Engineer: The target is a TfoX N-terminal domain-containing protein from Actinomycetes, and the binder is a nanobody. What it covers is mostly helical surface with some loop: greasy and small side chains, fringed by charged ones. The structures and the better-or-worse calls here all come from computation; no affinity has been measured. Numbering runs sequentially along each chain.
Target sequence: MAYDRQLAERLREALDGQTHVREVSMFGGLSFMVNERLTVGANTNGDLLVRVDPSRVDALLGVNGAEWAEMSGRRMSKGWLVVSRSDVEPKAALRFWVDLALEHNAQDAGGKTADKPAEKTAGRARKKLT
Starting nanobody: EVQLVESGGGLVQPGGSLRLSCAASGVTFSFRFAGWFRQAPGKGREFVATHTITGSSSRTNYADSVKGRFTISRDNAGNSVYLQMNSLRAEDTAVYYCLFLDTSGSSGRPSYAYWGQGTQVTVSS

In silico complex, binder last:
Amino acid sequence: MAYDRQLAERLREALDGQTHVREVSMFGGLSFMVNERLTVGANTNGDLLVRVDPSRVDALLGVNGAEWAEMSGRRMSKGWLVVSRSDVEPKAALRFWVDLALEHNAQDAGGKTADKPAEKTAGRARKKLT
Amino acid sequence: EVQLVESGGGLVQPGGSLRLSCAASGVTFSFRFAGWFRQAPGKGREFVATHTITGSSSRTNYADSVKGRFTISRDNAGNSVYLQMNSLRAEDTAVYYCLFLDTSGSSGRPSYAYWGQGTQVTVSS
């Protein structure tokens, strides 16, 4: 399967309070856009992909087993973390990561832009968002 | 600039209680998110409890292993967070860390994460 259906349903429930949610096929899995910006996703391995404020990454690495997310063996841009499906099996753990992602999403919606993705480095991932 | 000071740890018998405190100083903003994590020897740092302000209300979350025994709370200013730990068990033995997330709001500043230095909780018969 392209993504974990159980994790995807849990993410739908966790995002139920948001008004502008759109699901897209991305990163080989299912991603959730809130206000047309990525927040969370269920990747091809069934792991949680989560976008947080880049300034928090160094403090969040290793928390709940979180790692810097990779695509094709290369690190994604700072702010993308991956957490294994087993590490987010507890509802409270999933809620923690979704809340961090929504907080960052709300701040990005406040006017910060990625005017163009870097074509040479991570452009593929950001280009599908815009 | 921001400093977190944890207190309230110690040695207690099974079934006992402790109250942890974490105070933030050097703050010119309010924290929307505060939480407690713990790390037992040989294990990673794990989630215990969180308190998040959501608009005009708030949400608490607890690890399943502590639900009904632990209660997270905050003072009115939001710069101190507490963890009341009741019915303590040997498996609650760990270093407990508080976490505050600096929410920039509309200011445009980066949102940082701040950890305390930890307080030891030991539950032993």
What holds the starting complex together?

Analyst: In the model, binder Phe33 rests on target Phe96 and Leu100, while binder Phe37, Phe47 and Trp115 cover target Val63, Ala92 and neighbors. Binder Arg59 forms a salt bridge with target Asp99, though target Arg95 is also close. In CDR3, binder Leu101 lies against target Arg56 and Leu100, and binder Ser111 hydrogen-bonds near target Ser55 and Gln107.

Engineer: First candidate, in CDR3: is the R109Q variant worth pursuing for binding?

Analyst: Not for binding; it is predicted to be about unchanged, so the parent sequence stays. Binder Arg109 has no steady partner, and Gln109 only grazes target Gln107. With so little contact before or after, a small effect is plausible.

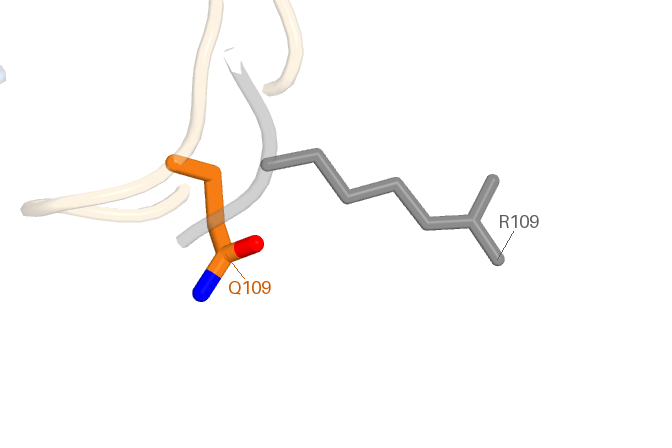
Close-up of R109Q, with the old side chain gray and the new one orange; no target residue is close enough to be drawn in blue. In every panel, a dashed line is a polar contact in that particular model; only those that persist from model to model count as bonds in the text.

Engineer: Two CDR3 replacements next, D102E/S111D. How would they change the interaction with the target?

Analyst: They likely wouldn't, by the prediction, and the parent sequence is kept. Binder Glu102 gains a hydrogen bond to target Arg56, but through its backbone. At 111, the backbone bond to target Ser55 survives, while the bonds to target Asp53 and Gln107 go. Asp111 also sits near target Asp53, and that like charge may offset gains elsewhere.

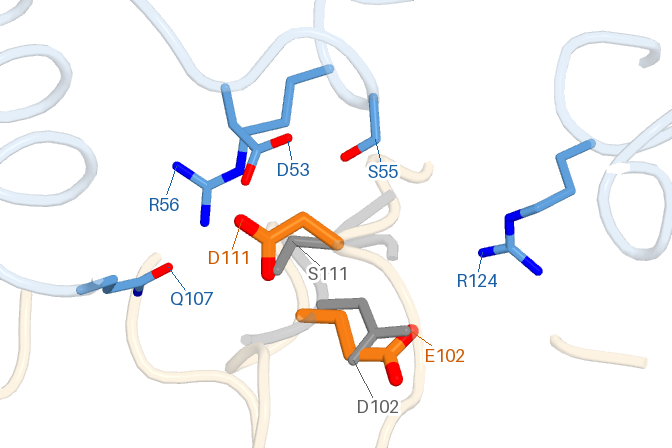
Close-up of D102E/S111D, the old binder laid onto the new pose, with target Asp53, Ser55, Arg56, Gln107 and Arg124.

Engineer: Still in CDR3, where does the L101F variant land relative to the running best?

Analyst: Well above it, by the prediction, so Phe101 is carried forward. Binder Phe101 touches the same target residues as Leu101 did, Arg56 and Leu100. Its broader aromatic face may cover them better, though the contact list alone doesn't prove that. The pose also shifts, bringing binder Trp115 against target Ala59 and binder Thr50 against target Phe96.

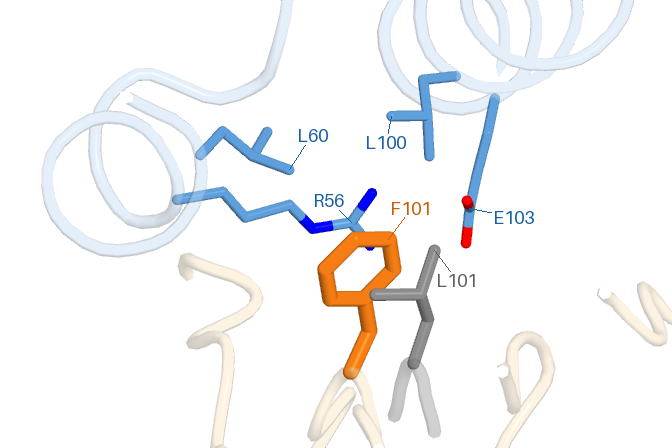
Close-up of L101F, with target Arg56, Leu60, Leu100 and Glu103.

Engineer: With Phe101 in the parent sequence, I turn to CDR2. Does the R59N variant bind the target more tightly than the running best does?

Analyst: No, less tightly, according to the prediction, and Arg59 stays. Binder Arg59 pairs with target Asp99 and lies along target Arg95. Asn59 keeps no steady contact. Asparagine is shorter and uncharged, so losing the salt bridge is the likely reason.

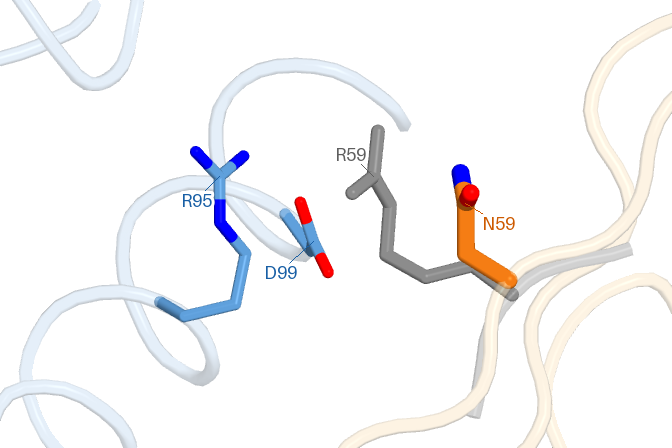
Close-up of R59N, with target Arg95 and Asp99.

Engineer: Now a pair, G55Y in CDR2 and A113Q in CDR3. Is the G55Y/A113Q variant worth pursuing for binding?

Analyst: Yes, it is predicted to bind better, and both replacements join the parent sequence. The direct contacts don't explain why: binder Tyr55 only brushes target Ala106, and Gln113 loses the light touch Ala113 had on target Arg56 and Ala59. In the shifted pose, binder Phe47 reaches target Ala93 and binder Arg109 reaches target Ser55. The two replacements can't be credited separately.

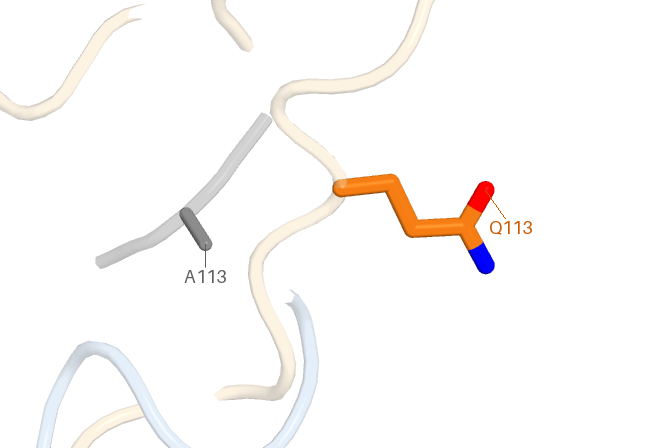
Close-up of A113Q, the old binder laid onto the new pose; no target residue is close enough to be drawn.

Engineer: From that new parent, how would R32P/F101S change the interaction?

Analyst: It would weaken it greatly, by the prediction, so neither is kept. In the parent, binder Phe101 covers target Arg56, Leu60 and Leu100, and binder Arg32 lightly meets target Glu103. The variant's placement is too uncertain to read new contacts. Serine is small and polar, a poor stand-in for a phenylalanine on greasy leucines, but the proline may matter too.

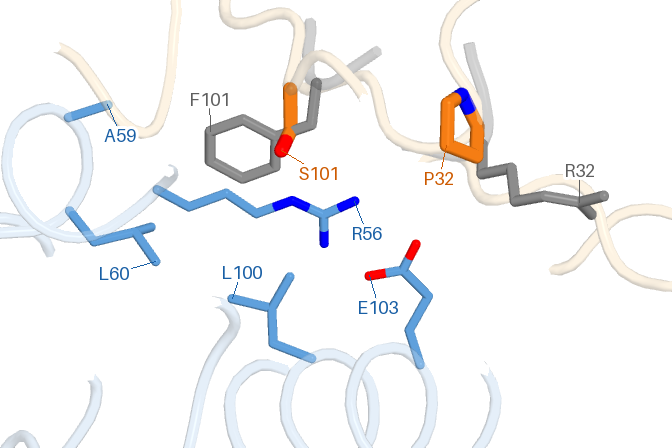
Close-up of R32P/F101S, the variant laid onto the earlier design's pose, with target Arg56, Ala59, Leu60, Leu100 and Glu103.

Engineer: Where does the F101L/R109G variant land relative to the running best?

Analyst: Far below it, in the prediction, and the parent sequence holds. Binder Leu101 keeps target Arg56 but loses target Leu60 and Leu100, and Gly109 gives up the contact with target Ser55. Less nonpolar cover at 101 is a reasonable inference, in line with the earlier leucine-to-phenylalanine result, though the glycine's share is unknown.

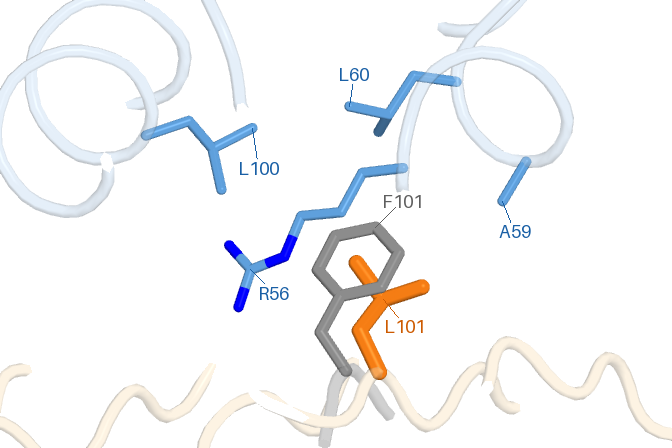
Close-up of F101L, with target Arg56, Ala59, Leu60 and Leu100.

Engineer: What about keeping an aromatic at both sites? Does the Y55W/F101Y variant bind more tightly than the running best does?

Analyst: No, much less tightly, as modelled, so Tyr55 and Phe101 remain. The model gives neither new side chain a dependable position, so the contacts can't say why. One possibility is that tyrosine's added hydroxyl suits the leucine-lined site at 101 poorly; the larger tryptophan could equally be at fault.

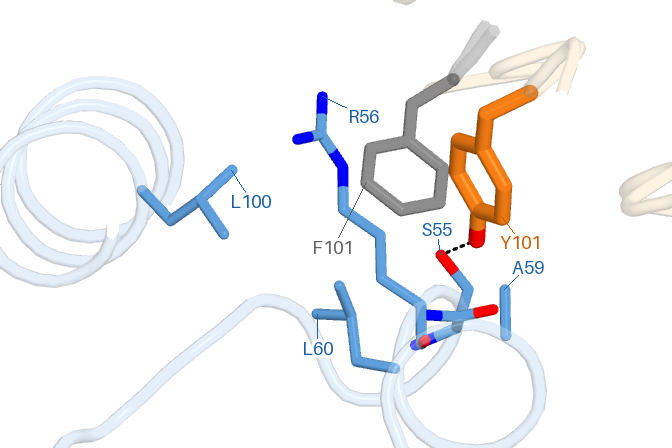
Close-up of F101Y, with target Ser55, Arg56, Ala59, Leu60 and Leu100.

Engineer: Next, two more CDR3 positions: is the S106D/R109Y variant worth pursuing for binding?

Analyst: No, it is predicted to bind far worse, and the parent sequence is unchanged. Binder Ser106 grazes target Ser55 and binder Arg109 rests on it; Asp106 and Tyr109 both end up without steady contacts. Losing that small foothold may contribute, but it looks slight beside so large a drop.

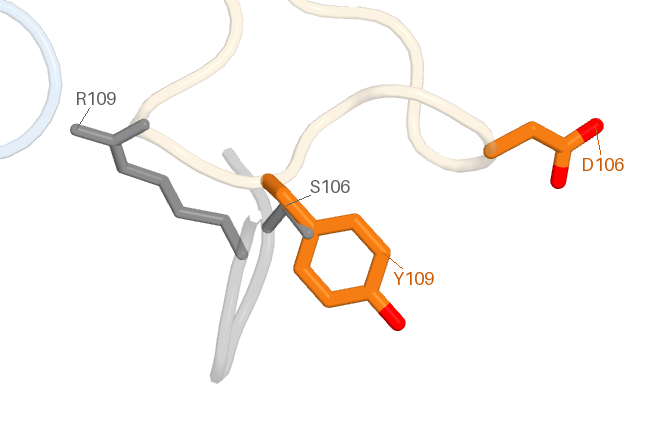
Close-up of S106D/R109Y, the old binder laid onto the new pose; no target residue is close enough to be drawn.

Engineer: Back to CDR2 with a charge swap. How would Y55R/R59D change the interaction with the target?

Analyst: It would weaken it severely, by the prediction, so both parent residues stay. The new pose isn't reliable enough to read. Still, binder Arg59 has target Asp99 as its salt-bridge partner, and an aspartate there would replace attraction with like charge. Y55R arrives with it, so the blame can't be divided.

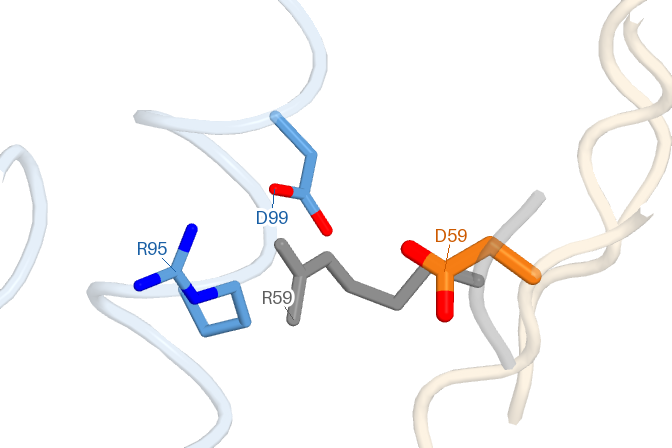
Close-up of R59D, the variant laid onto the earlier design's pose, with target Arg95 and Asp99.

Engineer: A single replacement now: where does the F101H variant land relative to the running best?

Analyst: Far below it, as predicted, and Phe101 is retained. Binder His101 hydrogen-bonds to target Arg56 and still lies against it, but contact with target Leu60 and Leu100 disappears. The likely lesson is that a more polar ring doesn't repay the lost greasy contact, even with a new hydrogen bond.

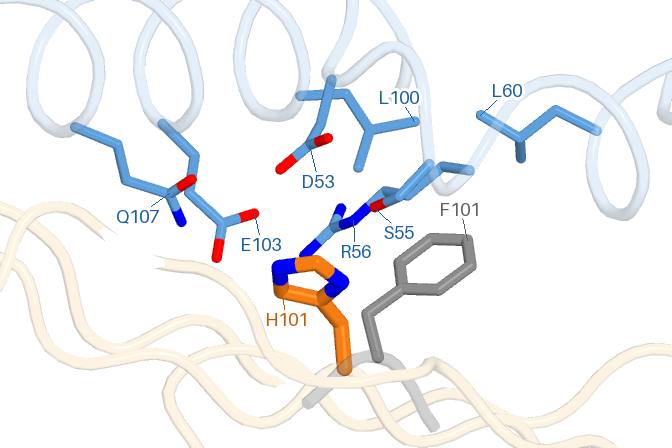
Close-up of F101H, with target Asp53, Ser55, Arg56, Leu60, Leu100, Glu103 and Gln107.

Engineer: Does the F101L/R109S variant bind the target more tightly than the running best does?

Analyst: No, far less tightly, in the prediction, leaving the parent sequence in place. Binder Leu101 again holds only target Arg56, and Ser109 loses target Ser55. Binder Gln113 gains a side-chain hydrogen bond to the backbone of target Ser55, which evidently isn't enough. Reduced nonpolar cover at 101 fits again, with the serine's effect unseparated.

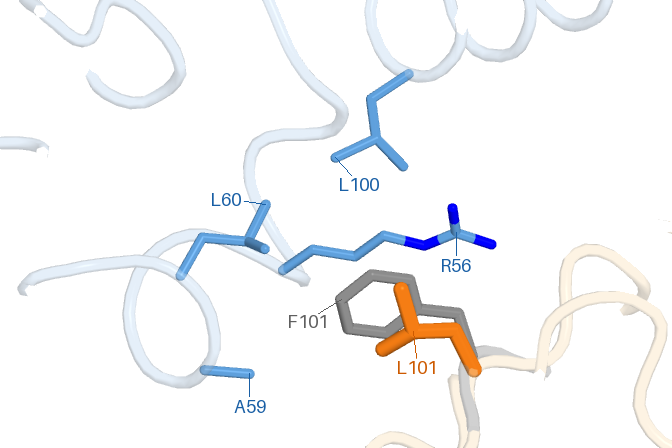
Close-up of F101L, with target Arg56, Ala59, Leu60 and Leu100.

Engineer: At the start of CDR3, is the L99Y/G105E variant worth pursuing for binding?

Analyst: No, predicted binding is far worse, so neither is adopted. Binder Leu99 lightly touches target Ala59, and Gly105 does the same to target Ser55. The variant has no trustworthy pose, so its contacts explain nothing. Both new side chains are larger, and crowding is possible.

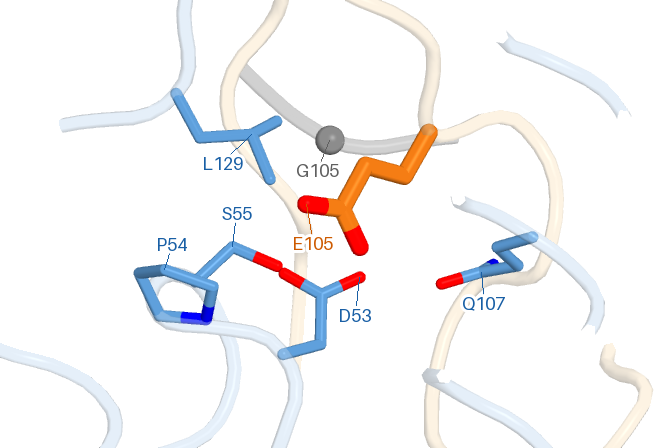
Close-up of G105E, the variant laid onto the earlier design's pose, with target Asp53, Pro54, Ser55, Gln107 and Leu129.

Engineer: And L99E alone? How would it change the interaction?

Analyst: It would weaken it greatly, by the prediction, and Leu99 stays. Binder Glu99 has no steady contact, and the shifted pose costs binder Phe33 its hold on target Phe96 and Phe101 its hold on target Leu60. A charge probably sits badly where a greasy side chain met target Ala59.

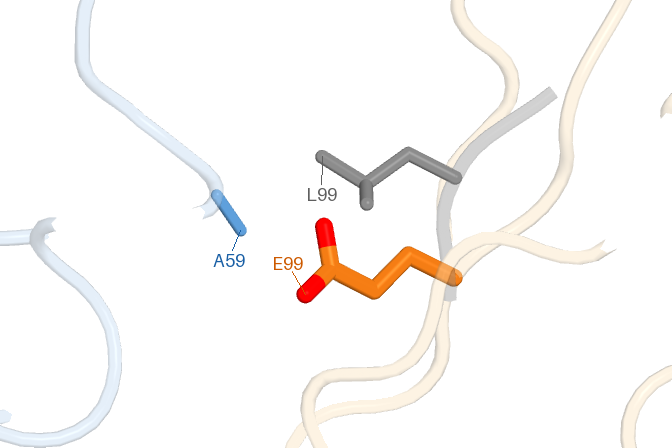
Close-up of L99E, with target Ala59.

Engineer: Where does the F33R/Y112V variant land relative to the running best?

Analyst: Far below it, in the computed ranking, so the parent sequence stands. Binder Phe33 covers target Phe96 and Leu100; binder Tyr112 has no steady partner. The new side chains can't be placed with confidence. Putting a positive charge against that greasy pair is the plausible problem, though Y112V isn't ruled out.

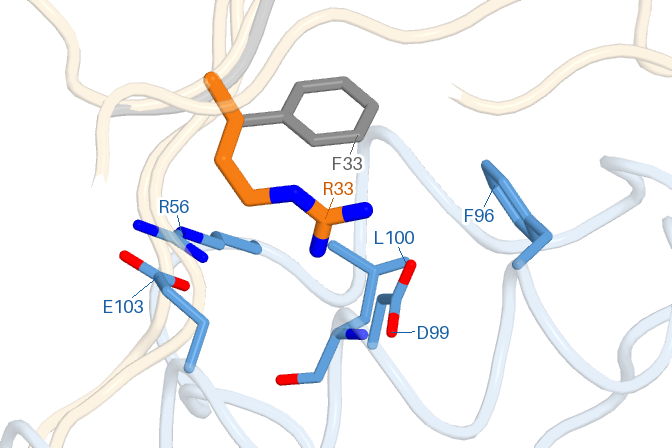
Close-up of F33R, the variant laid onto the earlier design's pose, with target Arg56, Phe96, Asp99, Leu100 and Glu103.

Engineer: Now T54I in CDR2 with Y112G in CDR3. Does the T54I/Y112G variant bind more tightly than the running best does?

Analyst: Yes, much more tightly, by the prediction, and both are carried forward. Binder Thr54 touches nothing steadily, whereas Ile54 lies against target Asp99, Leu102 and Glu103. Binder Tyr55 also gains a hydrogen bond to target Asn35. Position 112 is without contact before and after. The added nonpolar cover from isoleucine is a likely contributor, but the pair isn't separated.

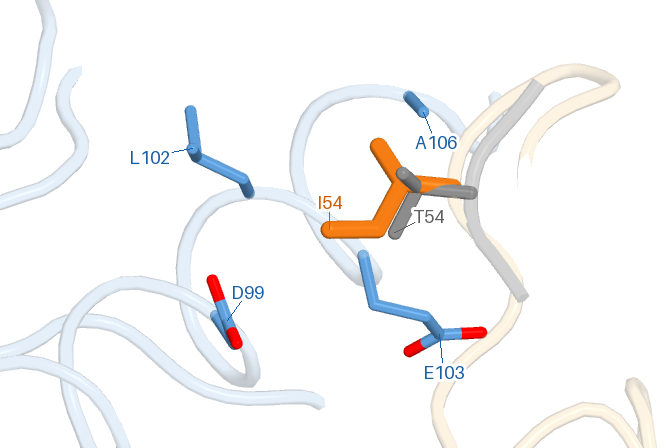
Close-up of T54I, with target Asp99, Leu102, Glu103 and Ala106.

Engineer: With Ile54 in the parent, is the I54F/F101Y variant worth pursuing for binding?

Analyst: No, it is predicted to bind far worse, so Ile54 and Phe101 are kept. Binder Phe54 meets the same three target residues as Ile54. Binder Tyr101 gains a hydrogen bond to target Asp53 but loses target Ala59, and binder Tyr55 loses its bond to target Asn35. A more polar ring at 101 may be the weakness, though I54F can't be cleared.

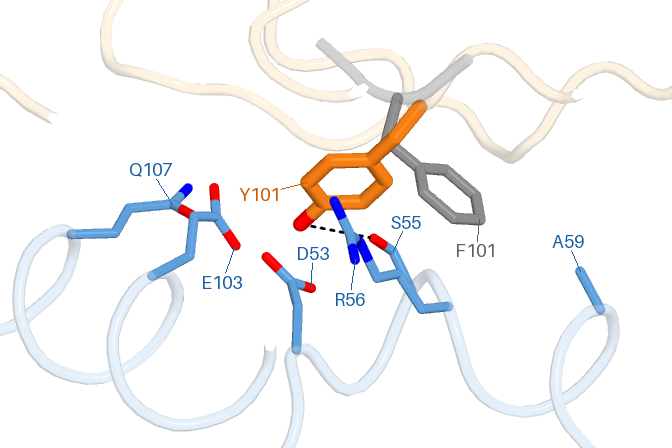
Close-up of F101Y, with target Asp53, Ser55, Arg56, Ala59, Glu103 and Gln107.

Engineer: Which design finishes on top, then?

Analyst: The one carrying L101F, G55Y/A113Q and T54I/Y112G, predicted to be far better than the start.
Final nanobody: EVQLVESGGGLVQPGGSLRLSCAASGVTFSFRFAGWFRQAPGKGREFVATHTIIYSSSRTNYADSVKGRFTISRDNAGNSVYLQMNSLRAEDTAVYYCLFFDTSGSSGRPSGQYWGQGTQVTVSS

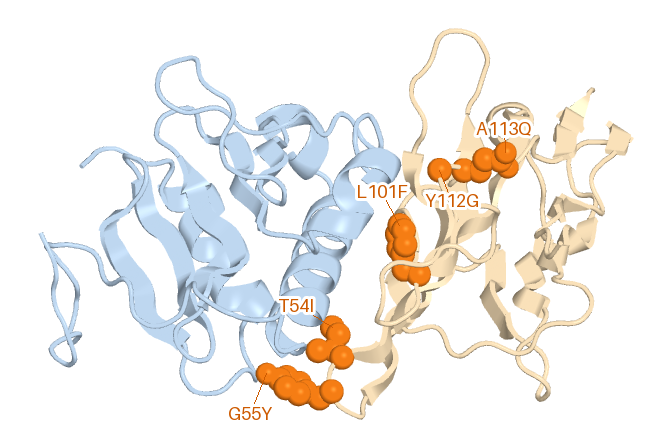
The whole final complex, target pale blue and binder pale orange, with the side chains that differ from the start as orange spheres.

Engineer: What does this target want from a binder?

Analyst: The predictions favor a greasy core with well-placed charge at its edge. Position 101 wants phenylalanine: leucine ranks lower in the direct comparison, histidine fails alone, and serine and tyrosine fail in company. Position 99 favors leucine over glutamate; tyrosine there is tested only alongside G105E. Position 59 wants arginine facing target Asp99, since asparagine alone is worse and aspartate does badly within a pair.

Other lessons are less certain. Isoleucine at 54 and tyrosine at 55 both arrive in successful pairs, so their individual worth is unproven. Phenylalanine at 33 looks valuable, but its only replacement comes with another. Binder Phe37, Phe47 and Trp115 also line the modelled interface, yet are never varied, so keeping them is simply prudent. Position 109 tolerates glutamine in the starting design; its later replacements are all paired.

What to avoid, then, is charge or extra polarity against the greasy patch, and loss of the positive charge opposite target Asp99. A new hydrogen bond doesn't reliably make up for lost nonpolar cover. Whether any of these designs binds in reality remains unknown.